The target is 8-oxo-dGTP diphosphatase from Vibrionaceae.

Target sequence: MVKFFHVVAAIILNRTKSKIFITKRFKNLHKGGYWEFPGGKIEVGENPEKALVRELNEEVGIVVKKFSYFGGLFHCYLDRRLQLDFFVVYRFDNYPFGKEGQEGRWVKINELENYQFPEANTRILQNIKKLLGGGLCLNLGPVR

Starting nanobody, numbered sequentially: EVQLVESGGGLVQAGGSLRLSCVASGIIIENHGLAWYRQPPGNERDWVATIIGELELYADSVKGRFTVSRDNAKNTLYLQMNSLEPEDTATYYCWDFQTEIWGQGTLVTVSS

Predicted structure:
């Protein structure tokens, strides 16, 4: 009846931790032309970490060395439930590129808001800016 | 109830050191993204440092002087502050990304 998808995604940091590598969906696919974080579905018999390592090698050609869990999103559509688990990847071998032919780009963290992402990513983009962007100023309400 | 409680603030001379603690209750912070923020008097809250797993990130103004760390057995986040300057005077807050809860803050005053 309702389909469930469990997906891993990567926040790939450059060496200075100032940029994130993102890829553009092929124009002929659902949400084509939107930007996305590299990743994919967890396969039968995989844990999320193995799926992350496999997907990043397949899609962007890197060999993951160090990563940490960043956070998760659960999103309900009319016809599906989506669990996305995000990992920050901060050490890897090789240089990332669109290994499947997609466009890939290093983007400054404070410029991510200039790129169109699917709406399901709104919260993770805010959290990336807050935790990884640095220098955020927050207005404080009264302590209650 | 989930709470974050900061401690270790106080008055210190310029060039001195302090270690701040943030003790969590009602949650287990292992594998959480955690951050320190500070609010100088009359100013907005500014990011100081973040810890995610083994990844540590620092604002440029504190790099090389401050160290963030975590003790999972004590469910506690730390901020070691060395070579303090008067400009470090602020109320320091911890923040847990997963729950989006702030602590109550601990005041640090650095005298010249």
């Amino acid at each position: 009846m309702v389909k469930f998808f469990h997906v891993v995604a990567a926040i790939i940091l450059n060496r200075t931790k100032s940029k994130i590598f993102i890829t553009k969906r092929f124009k002929n696919l659902h949400k084509g032309g939107y930007w996305e974080f590299p990743g994919g579905k967890i396969e039968v018999g995989e844990n999320p970490e193995k799926a992350l390592v496999r997907e990043l090698n397949e899609e962007v050609g890197i060999v993951v060395k160090k990563f940490s869990y960043f956070g998760g999103l659960f999103h309900c559509y009319l016809d599906r439930r989506l669990q996305l688990d995000f990992f920050v990847v901060y050490r890897f071998d090789n240089y990332p590129f669109g290994k499947e032919g997609q466009e890939g780009r290093w983007v400054k963290i404070n410029e991510l808001e200039n790129y169109q992402f699917p709406e399901a990513n709104t919260r993770i983009l805010q959290n990336i800016k807050k935790l990884l962007g640095g220098g955020l100023c927050l207005n404080l309400g009264p302590v209650r | 109830e989930v709470q974050l409680v900061e401690s270790g603030g106080g008055l210190v001379q310029a060039g001195g050191s302090l270690r701040l603690s943030c003790v969590a209750s009602g949650i287990i912070i292992e594998n959480h993204g955690l951050a320190w923020y500070r609010q100088p008097p009359g100013n907005e809250r500014d990011w100081v440092a973040t810890i995610i797993g083994e990844l540590e990130l620092y604002a440029d103004s504190v790099k090389g002087r401050f160290t963030v760390s975590r003790d999972n057995a004590k469910n506690t986040l730390y901020l070691q502050m060395n070579s303090l300057e008067p400009e470090d005077t602020a109320t320091y807050y911890c923040w847990d990304f997963q729950t989006e809860i702030w602590g109550q803050g601990t005041l640090v005053t650095v005298s010249s």

All structures and binding effects here are computed, and none has been measured.

The first mutant combines G53T and L55R in the binder's CDR2. G53 only grazes target S68, while L55 rests against target K17, V88 and Y90. The prediction is that binding drops sharply. No reliable pose emerges, plausibly because arginine brings a positive charge to a greasy patch beside a lysine, though losing the flexible glycine could also matter.

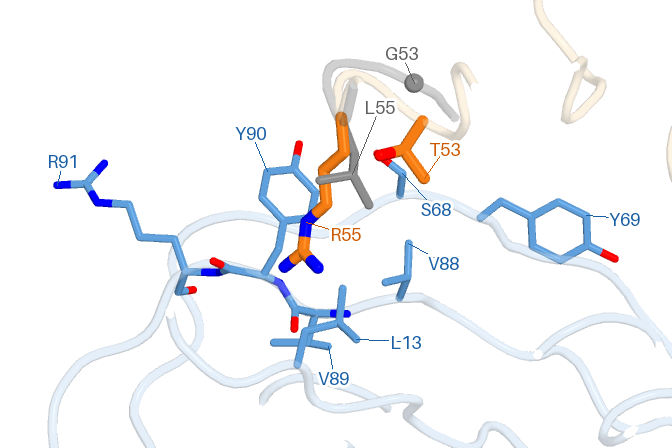
L55R and G53T overlaid on the earlier pose near target S68, V88 and Y90, with old side chains gray, new ones orange and target residues blue. In every panel, a dashed line is a polar contact in that particular model; the text follows the consensus of the predictions, so the two can differ.

Next come N31Y in CDR1 and E56I in CDR2. N31 brushes target Y69, and E56 has no lasting contact. Against the working design, still the original, this mutant ties on predicted affinity. The pose shifts, but neither new side chain settles on the target, which probably explains the tie. Neither is kept.

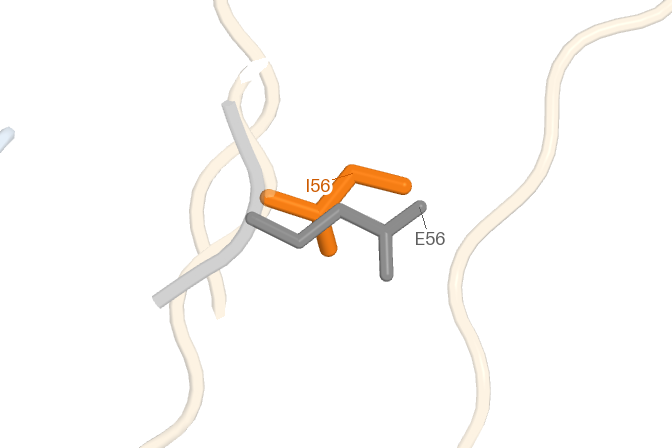
E56I, with no target residue close enough to draw.

L55F is paired with F97L in CDR3. L55 lies on target K17, V88 and Y90, and F97 on target F70, G71, N127 and L131. The computed verdict is a gain. F55 keeps the leucine's partners and adds target L13, L97 gives up only G71, and binder I52 now also leans on target S68. The ring may fill its hydrophobic patch better, although either substitution could be responsible. Both enter the working design.

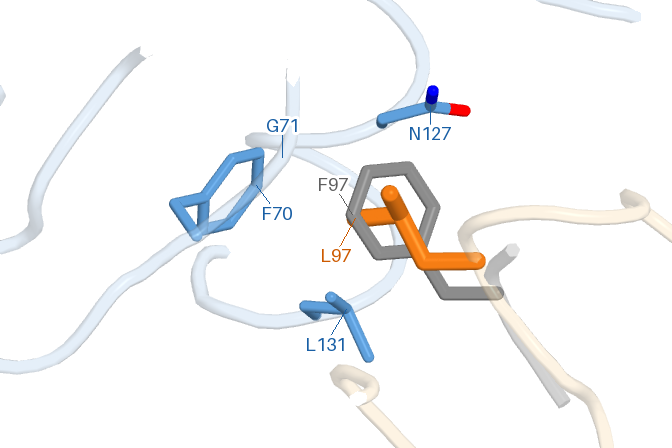
F97L beside target F70, G71, N127 and L131.

F55V and L57V shorten two CDR2 side chains. F55 covers target L13, K17, V88 and Y90, and L57 contacts target K17 and L132. This mutant is predicted to be a much weaker binder. V55 loses V88, V57 hardly reaches L132, and the pose moves. Binder I52 loses its backbone hydrogen bond to target S68, while binder E54 gains a salt bridge to target K66. Valine seems too short at one or both positions.

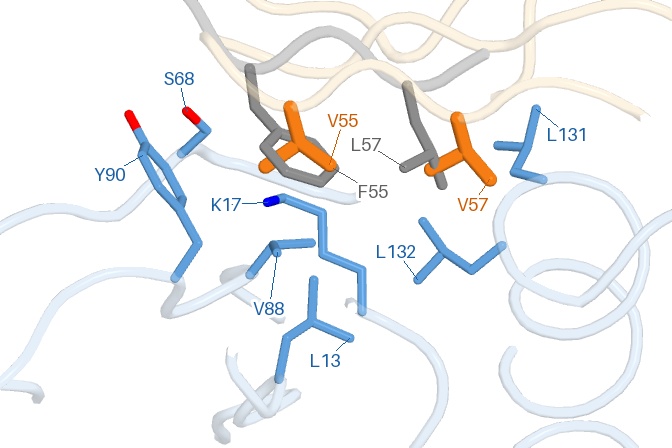
F55V and L57V near target L13, K17, V88, Y90 and L132.

Now take F55R with L97F. F55 occupies the target patch around Y90, and L97 sits against target F70, N127 and L131. The target is expected to be bound far worse, and no dependable pose forms. This sequence is simply the starting nanobody with R55, so the arginine alone is enough to disrupt the modelled complex, probably by putting charge where hydrophobic packing is needed.

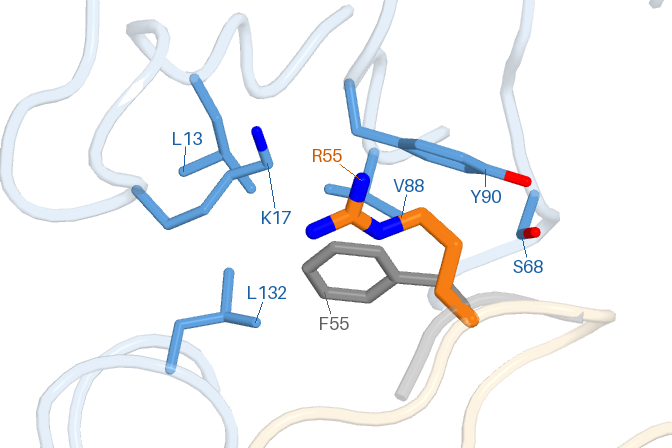
F55R overlaid on the earlier pose, near target L13, K17, V88 and Y90.

T50H and I52L both alter CDR2. T50 touches target L131 and hydrogen-bonds to its backbone. I52 contacts target S68, F70 and V88, with a backbone hydrogen bond to S68. Here the call is that binding falls steeply. The complex has no convincing pose. Histidine may be too bulky to replace the threonine, but its effect cannot be separated from the leucine's.

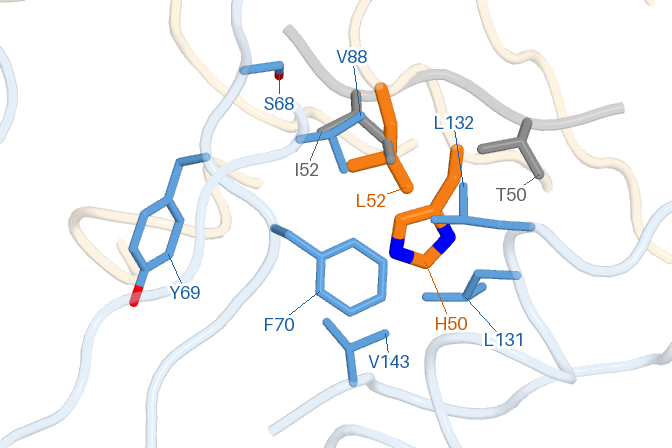
T50H and I52L near target S68, F70, V88 and L131.

Another mutant carries N31F and L97I. N31 skims target Y69, while L97 nestles against target F70, N127 and L131. It loses heavily on predicted affinity, with no trustworthy pose. Since position 31 is peripheral, I suspect the isoleucine, whose branch next to the backbone may fit poorly here.

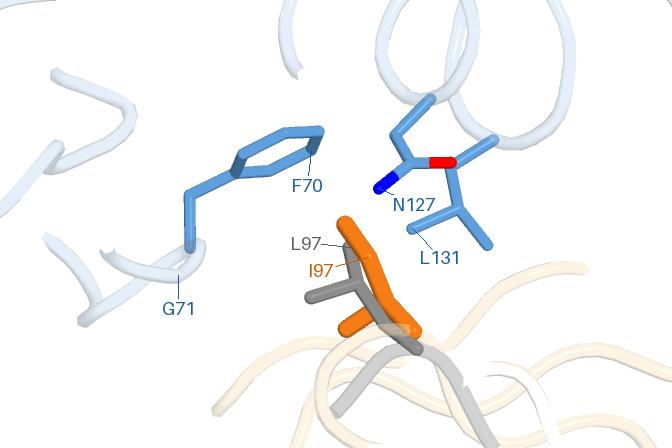
L97I beside target F70, G71, N127 and L131.

L34F in CDR1 comes with F55Q. L34 has marginal contact with target L131, and F55 spans target L13, K17, V88 and Y90. The modelled result is a loss. F34 remains marginal, Q55 holds only Y90, and binder I52 loses its hydrogen bond to target S68. A polar amide is probably a poor replacement for the ring on this patch.

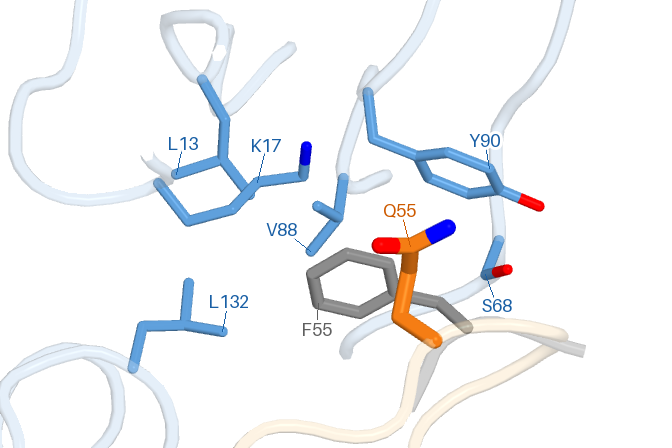
F55Q among target L13, K17, V88, Y90 and L132.

N31Y returns, this time with L97N. N31 is at the edge of target Y69, and L97 lies against target F70, N127 and L131. This mutant is predicted to be a much stronger binder. Y31 still only grazes Y69. N97, however, hydrogen-bonds to the backbone of F70, bonds to N127 through both its side chain and its backbone, and stays against L131. Binder Q98 gains a backbone hydrogen bond to target R123, and binder I52 reaches L131.

Asparagine apparently satisfies polar groups that leucine merely covers. Given the earlier tie involving N31Y, N97 is the likelier cause, though it is not tested alone. Both substitutions join the working design.

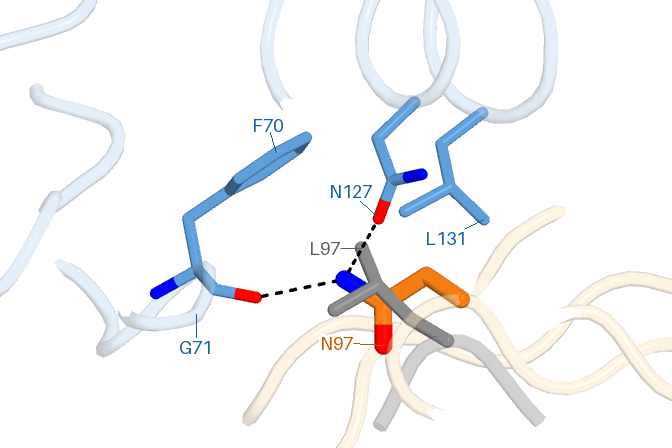
L97N beside target F70, G71, N127 and L131.

Y31F and I52L follow. Y31 brushes target Y69, and I52 contacts target F70, V88 and L131 while bonding to S68. The target should be bound less well, according to the prediction. F31 stays peripheral. L52 keeps the backbone bond but trades packing on L131 for S68, and binder N97 loses a hydrogen bond to target N127. Isoleucine's shape may seat the loop better.

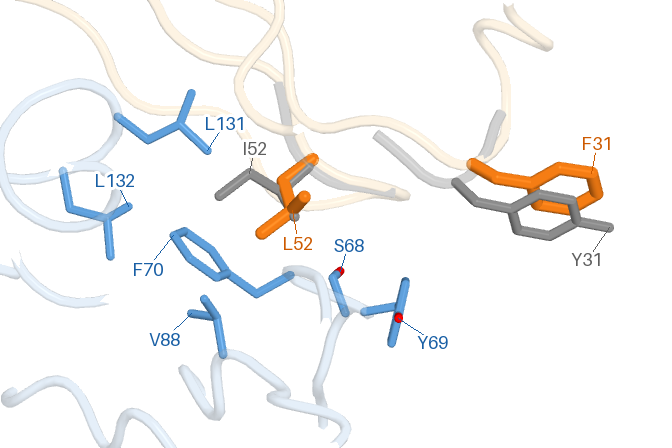
I52L and Y31F near target S68, Y69, F70, V88 and L131.

G33R and A35Y enlarge two CDR1 residues. Both lightly touch target L131, and G33 also brushes target F70. Computed binding is far down, and no reliable pose is found. These small residues probably leave room for the target's surface, so light contact need not mean spare space.

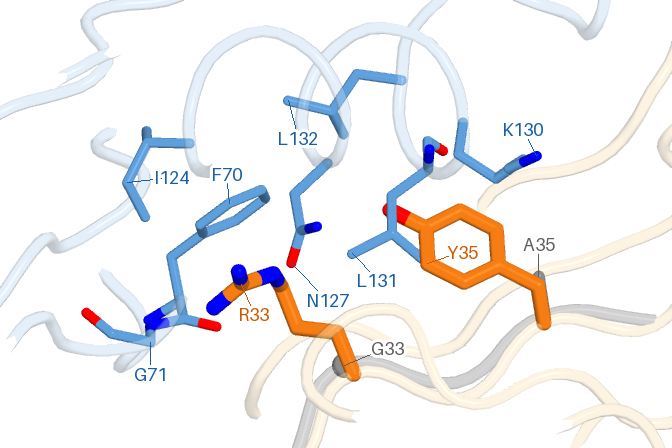
G33R and A35Y overlaid on the earlier pose, near target F70, N127, K130 and L131.

Back in CDR2 are F55Y and L57N. F55 now rests on target L13, K17 and Y90, and L57 on target K17 and L132. The mutant loses on predicted affinity. Y55 keeps its partners and adds L132, but N57 lets go of L132 and scarcely meets K17. Binder Y37 also loses packing on target K130, and binder N97 a bond to target N127. Losing the leucine's hydrophobic contact is a likely cause, though the added hydroxyl may contribute.

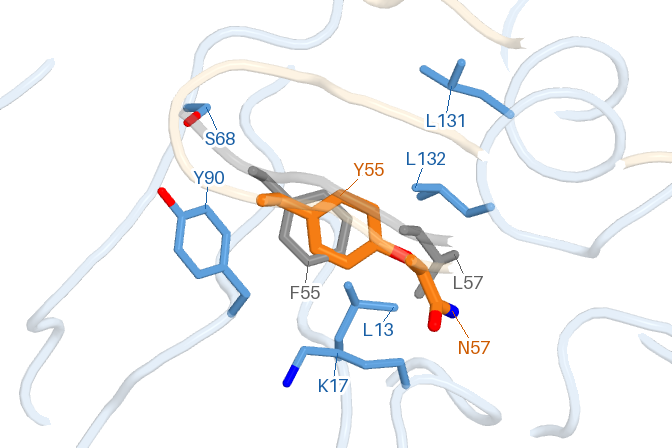
F55Y and L57N near target L13, K17, Y90 and L132.

I52L is then combined with N97L. I52 sits against target F70, V88 and L131, and N97 bonds to target F70 and N127. The computed verdict is a large loss. L52 again misses L131, while L97 packs without hydrogen bonds. Binder Q98 and E100 also lose their bonds to target R123 and N127, respectively. The drop exceeds that of I52L with Y31F, suggesting that N97 supports a wider CDR3 network.

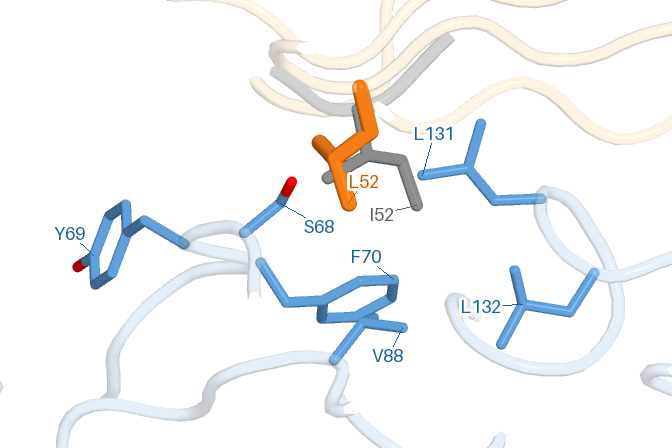
I52L near target S68, Y69, F70, V88 and L131.

Q98W and E100Q change CDR3. Q98 bonds through its backbone to target R123, and E100 forms a salt bridge with R123 and a hydrogen bond to target N127. Predicted binding is about the same. W98 retains the backbone bond, and Q100 hydrogen-bonds to target R123, Q126 and N127. These bonds may offset the missing salt bridge and a bond lost between binder N97 and N127. The working design stays unchanged.

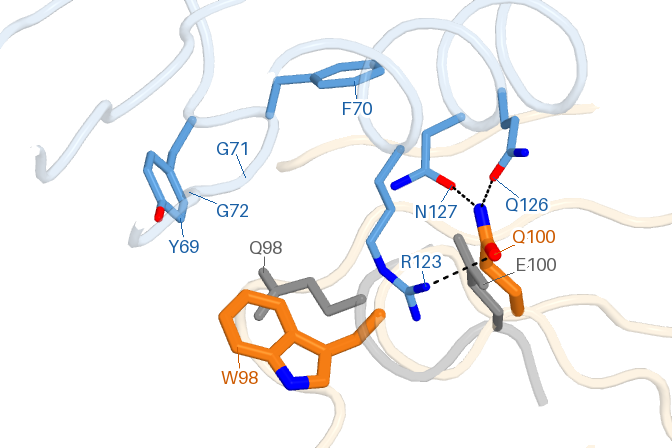
Q98W and E100Q near target R123, Q126 and N127.

F55S is paired with N97K. F55 lies on target L13, K17 and Y90, and N97 bonds to target F70 and N127. The target is expected to be bound much more weakly, with no credible pose. Serine is probably too small and polar for its patch, and lysine cannot reproduce the compact amide's bonding, so either could be responsible.

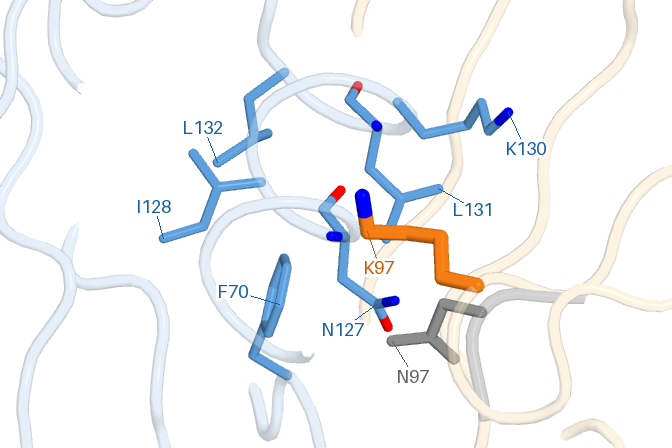
N97K overlaid on the earlier pose, near target F70, N127, K130 and L131.

The best design carries N31Y, L55F and F97N. It has a confidently modelled interface and is predicted to bind far better than the start.

Final sequence: EVQLVESGGGLVQAGGSLRLSCVASGIIIEYHGLAWYRQPPGNERDWVATIIGEFELYADSVKGRFTVSRDNAKNTLYLQMNSLEPEDTATYYCWDNQTEIWGQGTLVTVSS

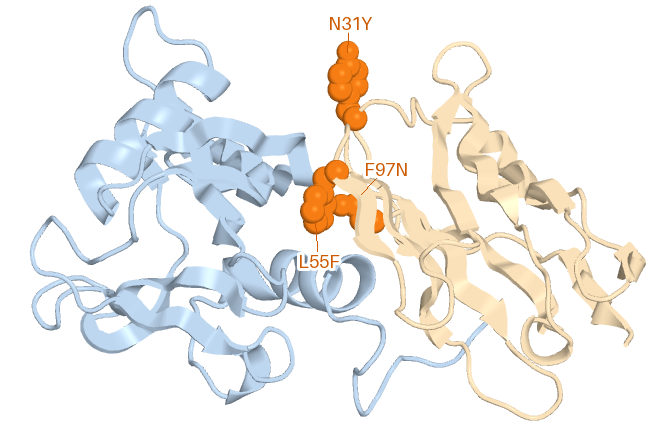
The final complex, with the target pale blue, the binder pale orange and side chains that differ from the start as orange spheres.

For this target, the predictions favor hydrophobic CDR2 side chains alongside a hydrogen-bonding CDR3. On the binder, that means phenylalanine at 55 against target L13, K17 and Y90, leucine at 57 against K17 and L132, and isoleucine at 52 against F70, V88 and L131. At 97 they favor asparagine, bridging the target's F70 backbone and N127. Binder T50, Y37, W47 and W95 complete the contact around target K130, L131 and G134, though the last three are never varied.

Binder positions 56, 98 and 100 look more forgiving, with 100 keeping polar contact with target R123. Since the substitutions come in pairs, most individual preferences remain inferences. The predictions argue against arginine or small or polar residues at 55, shorter side chains at 57, leucine at 52, isoleucine or lysine at 97, and added bulk at 33, 35 or 50.